# Editing an antibody Fv against an LPS-assembly lipoprotein

The target is an LPS-assembly lipoprotein from Phyllobacteriaceae, possibly just one domain of it. The site is a sheet face carrying Q52, G54, N86, T88, T90 and N100, bordered by loops at S17–G22, T45–P47 and L92–V97.

Target sequence: MTGSVNDNIRSKLASISINQPGDRVTQEVRNNLIFLFGGGAGEPTSPVYSLQLGISSRDLSLLLVQNATNDKSGQPTAGSMRMTGNYTLTRLSDGKVVGNGTRIVTADYDAPRQRYAVLRAQRDANIRAAREVAEAINLSIAQDLSKL

Starting Fv: VH: DVQLQESGPSLVKPSQTLSLTCSVTGDSDRKGYYSWIRKFPGNRLEYMGYVLSTGWTSYNPSLKSRISITRDTSKNQYYLDLNSVTTEDTATYYCANNLLSYWGQGTLVTVSA VL: DIVLTQSPATLSVTPGNSVSLSCRASQSVGVFFHWYQQKSHESPRLLIKFVSHTSSGIPSRFSGSGSGTDFTLSINSVETEDFGMYFCQQSFSNHSTFGGGTKLEIK

Predicted complex (target, then binder):
Amino acid sequence: MTGSVNDNIRSKLASISINQPGDRVTQEVRNNLIFLFGGGAGEPTSPVYSLQLGISSRDLSLLLVQNATNDKSGQPTAGSMRMTGNYTLTRLSDGKVVGNGTRIVTADYDAPRQRYAVLRAQRDANIRAAREVAEAINLSIAQDLSKL
Amino acid sequence: DVQLQESGPSLVKPSQTLSLTCSVTGDSDRKGYYSWIRKFPGNRLEYMGYVLSTGWTSYNPSLKSRISITRDTSKNQYYLDLNSVTTEDTATYYCANNLLSYWGQGTLVTVSA
Amino acid sequence: DIVLTQSPATLSVTPGNSVSLSCRASQSVGVFFHWYQQKSHESPRLLIKFVSHTSSGIPSRFSGSGSGTDFTLSINSVETEDFGMYFCQQSFSNHSTFGGGTKLEIK
């Protein structure tokens, strides 16, 4: 019973096709979801579901400036990347939306004084946030599919 | 069973904003996403953009500086605003649901001085 | 942009005969490929989604095939109600695009 339900959900996840995003952040989330859905088997050739993603990333470090009052010690500035993942899951046979939602994650990073190191740290935070948002979306979709 | 209907002005002057409304019925759970498409004279279709049920939007890059797609979930209505129109924006404008399975009847908008 | 090239631009056919309409993408679009029909004074109507999945209410004489960059809409035994415009669409990229259309007309 339980194993049959898990196999059914796993089969449905593997039948989800995801639109190709136009930006790097959405592509990173998409790549993680392809792996989570197919377990390395890649994208389906005969999809049963379509997934539309809407991903945004905002660096909350705009609120974290080096303090001009007392922070001249050279201490590292911490940063935080907030990623919002919107998704809509549609069944192709009838066009019905079978699940949708929003997931928000935050990934922290050290913001060193060197500008090139900051850019690398921000990119690494985006990669970590993309993985976490993909995992959250995957769990939500599995739940949505279990209700079918 | 989803029905869509476009409404708005049929004539707009150059440099003004084109504003259209898509009214949706039969979408009982209101969870889909909705798109705007236009058809130019000469049978060319152009995908303009969409809005998800959460308010997230995606726009055609060639329109991104001029387009806004919004929604009012309480009225189940979706809106298109296209700024700074020219005669080249003369087209029949359609709204459609997800996967473009259902389309409105279309509304012809002419941009003319 | 992903460019979709439909051929032929116009296809004349006698009712009862079968036809094939071609659409070629400038790059691979995977399975994110769809076909629409538009008759005079009507809105576009989804025929085939995701290459080969017939939309609800579409007659079985319509079928889709292809992969990657080359796609075909087949109409077996064309009926008089089938005349009109046919468009292909890719939804692979965030910027979806349509083909230029094929006009199916009576011979």

HC and LC mark the binder's heavy and light chains, and numbering runs sequentially along each chain rather than following an antibody scheme. All structures and binding changes here are computed, not measured. Each trial edits the current lead, initially the starting Fv, and is compared with it.

## Trial 1: HC G32E, LC F32E/S91L

When these edits are introduced, the predicted complex is much weaker. In the lead, LC F32 in CDR-L1 lies against target S17, I18 and N19, while HC G32 and LC S91 only graze target V97 and N19, respectively. The variant has no reliable pose. Replacing a packed ring with a carboxylate is plausibly costly, but the edits cannot be separated.

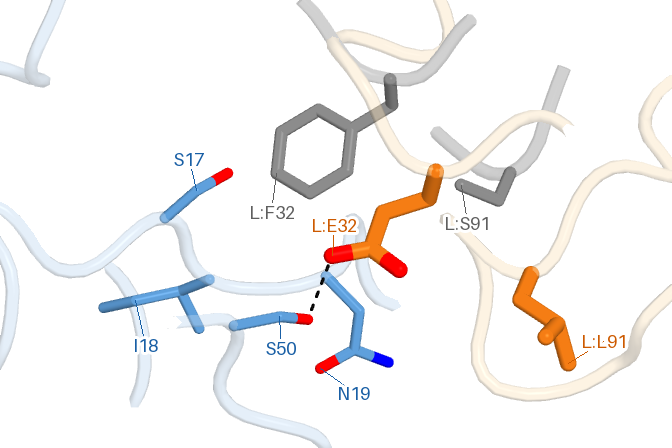
LC F32E/S91L near target S17, I18, N19 and S50, with old side chains gray, new ones orange and target residues blue. Each close-up shows one of several predicted models, with close polar atoms joined by dashes; only those that persist from model to model count as bonds in the text.

## Trial 2: HC W56Q, LC N94Y

The predicted outcome of this pair is a strongly destabilized complex. HC W56 in CDR-H2 covers target G54 and N86, and LC N94 in CDR-L3 rests on target P21. No convincing docking remains. Glycine leaves room on a sheet for a broad ring, which glutamine may fill poorly, though tyrosine could also crowd the proline.

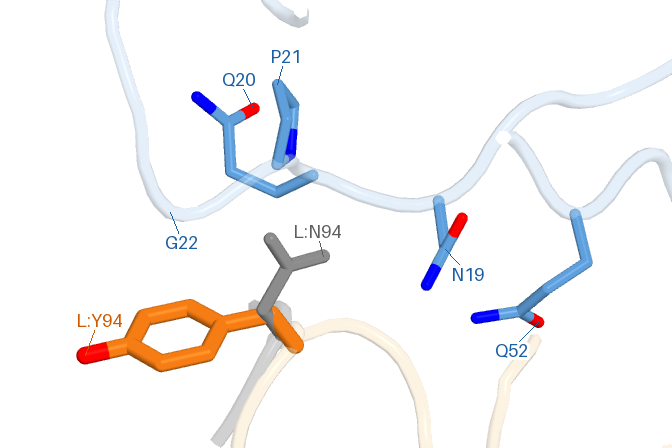
LC N94Y beside target N19–G22 and Q52.

## Trial 3: HC W56M, LC F32L/H53D

The computed verdict on this set is a large loss. The rings over target G54/N86 and S17–N19 both become aliphatic, and LC H53 in CDR-L2, marginally touching target P47, becomes acidic. The pose is uncertain, but the result hints that greasy side chains cannot simply stand in for flat rings.

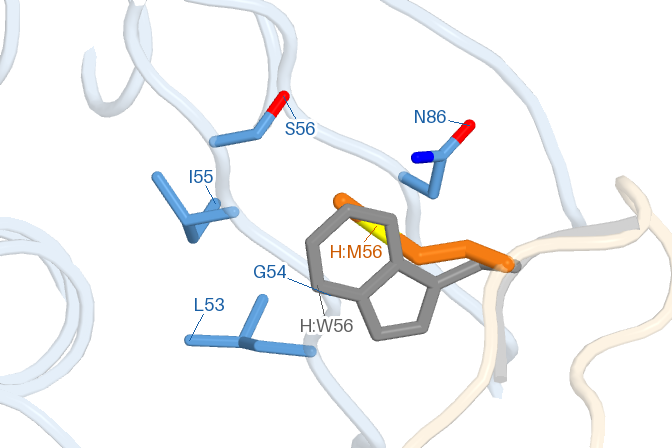
HC W56M with target L53–S56 and N86.

## Trial 4: HC L52I/S53A

If these CDR-H2 edits go in, the prediction is impaired binding. HC I52 packs on target N86, where leucine only skimmed the sheet, but HC A53 loses serine's hydrogen bond to target N100.

Other hydrogen bonds go too: HC Y50 to target Q52, HC N98 to the target G95 backbone, and LC K49 to the target L92 backbone. New contacts at target G95, S50 and N19 apparently do not compensate. Isoleucine's branching close to the backbone may shift how the loop sits.

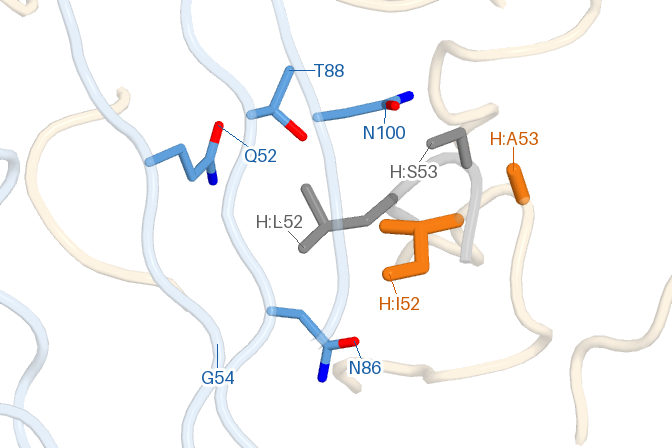
HC L52I/S53A with target Q52, G54, N86, T88 and N100.

## Trial 5: HC Y33I, LC V31I

With these CDR1 edits, the modelled complex is far weaker. HC Y33 lies across target Q52 and T88, and LC V31 meets target P47. The variant cannot be placed confidently. Losing the ring looks like the bigger disturbance, although even one extra carbon might not fit against the proline.

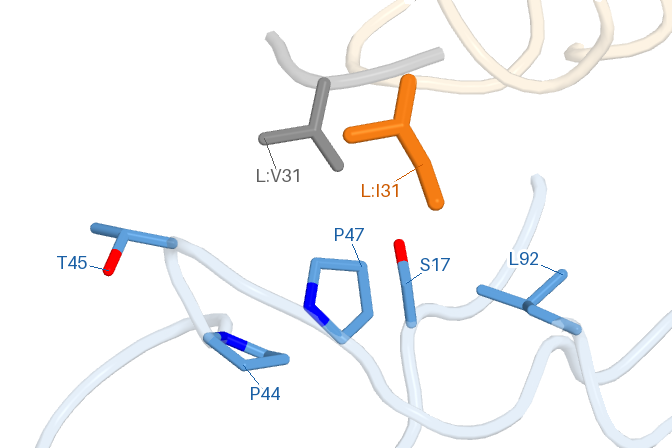
LC V31I near target S17, P44, T45, P47 and L92.

## Trial 6: HC D29K/S53I, LC V31T

The outcome here is severe predicted destabilization, with no trustworthy pose. HC D29K reverses a CDR-H1 charge beside target V97, HC S53I puts bulk where a hydroxyl bonded to target N100, and LC V31T makes the contact with target P47 more polar. Any of them could be responsible.

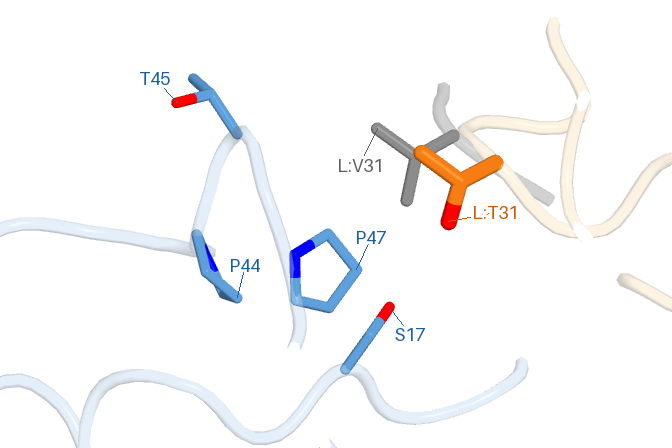
LC V31T near target S17, P44, T45 and P47.

## Trial 7: HC L52R/S53G/N98E

This combination comes out as a heavy predicted loss. It puts a long cation against the sheet, removes the hydroxyl that bonds to target N100, and replaces the CDR-H3 amide that bonds to the target G95 backbone. No dependable pose emerges, though burying unpaired charges is a plausible cost.

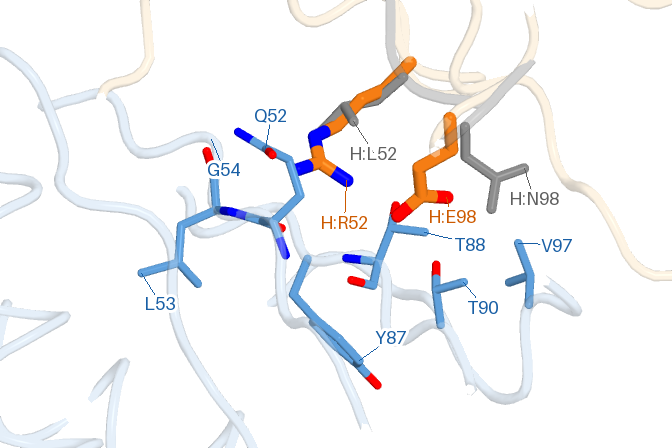
HC L52R/N98E laid onto the earlier design's pose, with target Q52–G54, Y87, T88, T90 and V97.

## Trial 8: HC D29N/S53E

If this pair is introduced, expect sharply impaired binding. HC D29 has little contact with target V97, whereas HC S53 bonds directly to target N100. The docking becomes uncertain. Glutamate may be too large for serine's spot, but the CDR-H1 edit could also contribute.

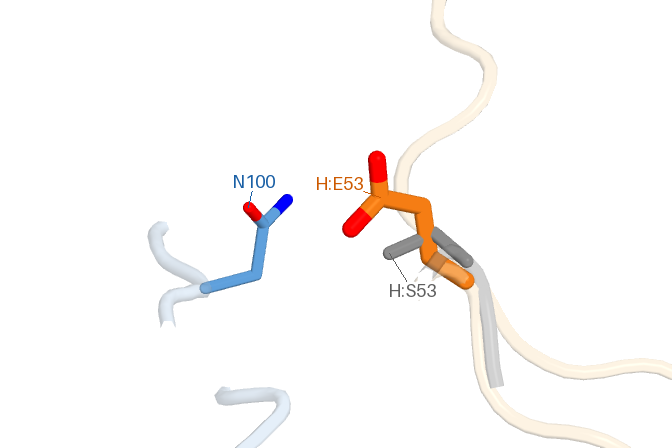
HC S53E beside target N100.

## Trial 9: HC K31R/W56F, LC F32Y

When these edits are made, the predicted complex is tighter, and they carry forward into a new lead. LC Y32 keeps the packing on target S17–N19 and adds hydrogen bonds to the S17 side chain and the I18 and N19 backbone. A ring with a hydroxyl suits a loop with exposed peptide groups.

HC R31 in CDR-H1 still packs on target V97 and N100, but bonds to the V97 backbone, where lysine had a backbone bond with N100. HC F56 still covers target G54 while giving up N86. The tyrosine is an appealing explanation, but it is not tested alone.

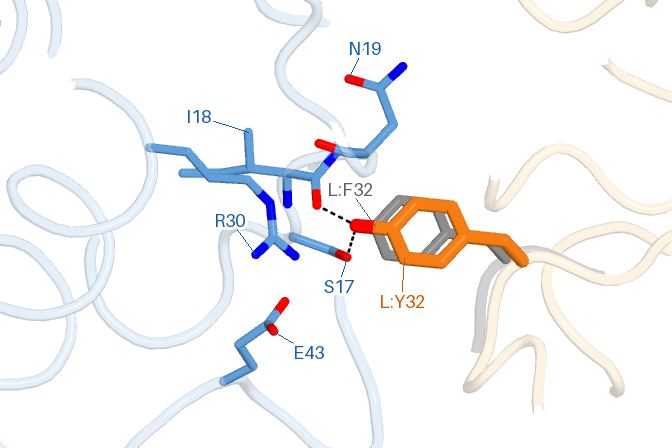
LC F32Y with target S17–N19, R30 and E43.

## Trial 10: HC D29E/N98S

The computed outcome of these edits is a greatly destabilized complex. In the current lead, HC N98 hydrogen-bonds to target T90 and the G95 backbone, and HC D29 brushes target V97. Neither replacement holds a steady contact, and HC R31 loses its bond to V97. The pair seems to loosen the hold on this edge of the site.

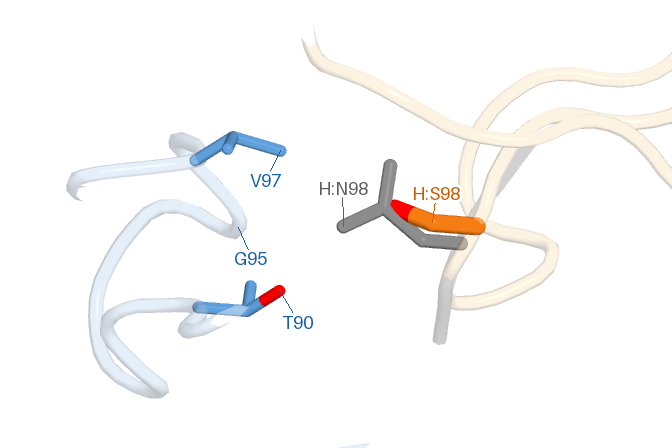
HC N98S with target T90, G95 and V97.

## Trial 11: LC H53I/F92N

The modelled verdict is a gain, so both edits join the lead. LC I53 packs on target L92, a natural hydrophobic pairing, where histidine hardly reached target P47. LC N92 in CDR-L3 keeps both the packing and the backbone-to-backbone hydrogen bond with target Q20, so that contact seems not to need a ring. Next door, LC S91 gains a backbone hydrogen bond with target N19.

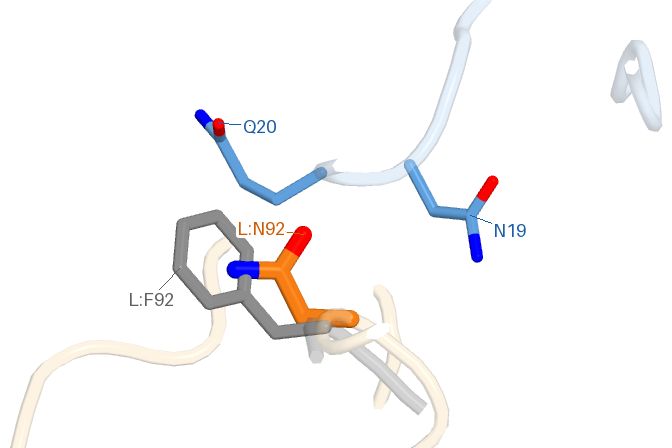
LC F92N beside target N19 and Q20.

## Trial 12: HC Y50H, LC V31D/I53V

If these edits are added, the forecast is badly impaired binding, and the pose is no longer credible. HC Y50 in CDR-H2 both packs on and bonds to target Q52, which the shorter histidine may not manage. LC D31 puts a charge against target P47, and LC V53 shortens the side chain touching target L92. Each is a plausible cost.

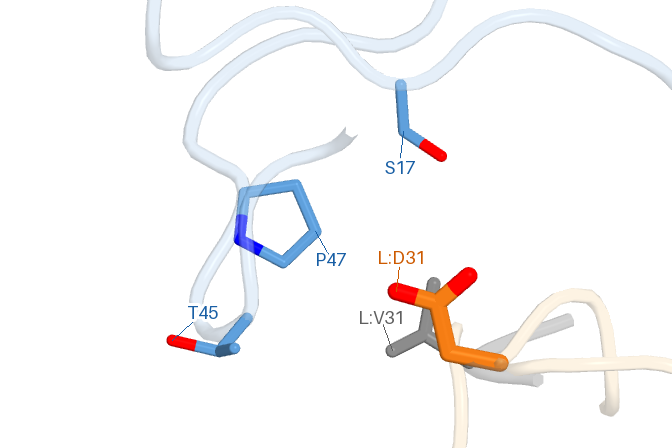
LC V31D near target S17, T45 and P47.

## Trial 13: HC N98G, LC I53Q/N92Y

With this set, the predicted complex is about as tight as before, so the lead stays. LC Q53 trades packing on target L92 for a hydrogen bond to the target P47 backbone, and LC Y92 largely lets go of target Q20. LC V31 moves from target P47 to T45, while LC Y32 swaps its bonds with target S17 for bonds with target R30 and E43. Gains and losses may cancel.

HC G98 makes no lasting contact, but HC N98 is already only loosely engaged in this lead. That cautions against blaming trial 10 on the asparagine alone.

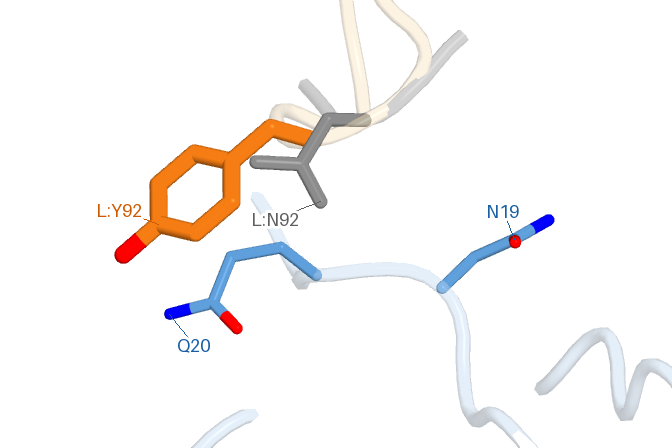
LC N92Y beside target N19 and Q20.

## Trial 14: HC L52M/S53A

The predicted outcome of this pair is a more stable complex, and both edits are kept. HC L52 packed only on target N86, while the flexible, unbranched HC M52 spreads across target Q52, L53, G54 and N86. HC A53 again gives up the hydrogen bond to target N100, so that bond appears dispensable. The contrast with trial 4 points to methionine over isoleucine, although the backgrounds differ.

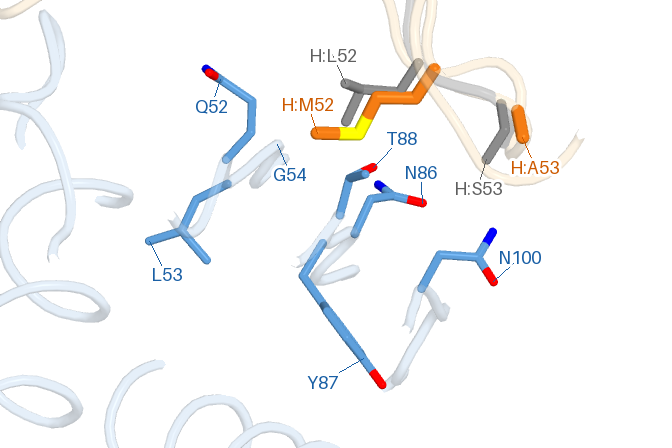
HC L52M/S53A with target Q52–G54, N86–T88 and N100.

## The final design and what the target wants

The best design overall is the trial 14 variant, carrying HC K31R/L52M/S53A/W56F and LC F32Y/H53I/F92N. It has a confidently modelled interface and is predicted to bind far better than the start.

Final Fv: VH: DVQLQESGPSLVKPSQTLSLTCSVTGDSDRRGYYSWIRKFPGNRLEYMGYVMATGFTSYNPSLKSRISITRDTSKNQYYLDLNSVTTEDTATYYCANNLLSYWGQGTLVTVSA VL: DIVLTQSPATLSVTPGNSVSLSCRASQSVGVYFHWYQQKSHESPRLLIKFVSITSSGIPSRFSGSGSGTDFTLSINSVETEDFGMYFCQQSNSNHSTFGGGTKLEIK

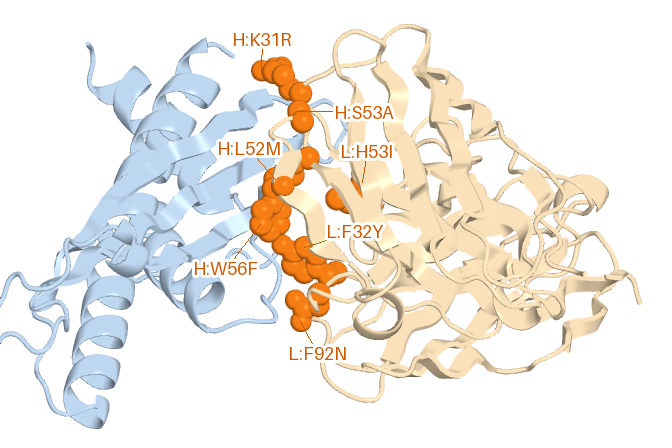
The whole final complex, with the target pale blue, the binder pale orange and side chains that differ from the start as orange spheres.

On the sheet, the predictions favor broad, uncharged coverage: tyrosines at HC 33 and 50 over target Q52, methionine at HC 52, and a ring at HC 56 over target G54. HC T54 bonds to target N86, HC L99 packs on target T90, and HC 53 does best as alanine or serine.

At the loops, they favor hydrogen bonds to the target backbone, made by HC R31 at V97, LC Y32 at S17–N19, LC K49 at L92 and the CDR-L3 backbone at N19 and Q20. Hydrophobic LC V31 suits target P47, and LC F50 and I53 suit target L92.

The predictions argue against non-aromatic replacements at HC 33, HC 56 and LC 32, bulk at HC 53, and new charges within packed contacts. Every variant altering HC D29 or LC V31 also fares poorly. Since all edits come in groups, these preferences are inferences rather than isolated effects.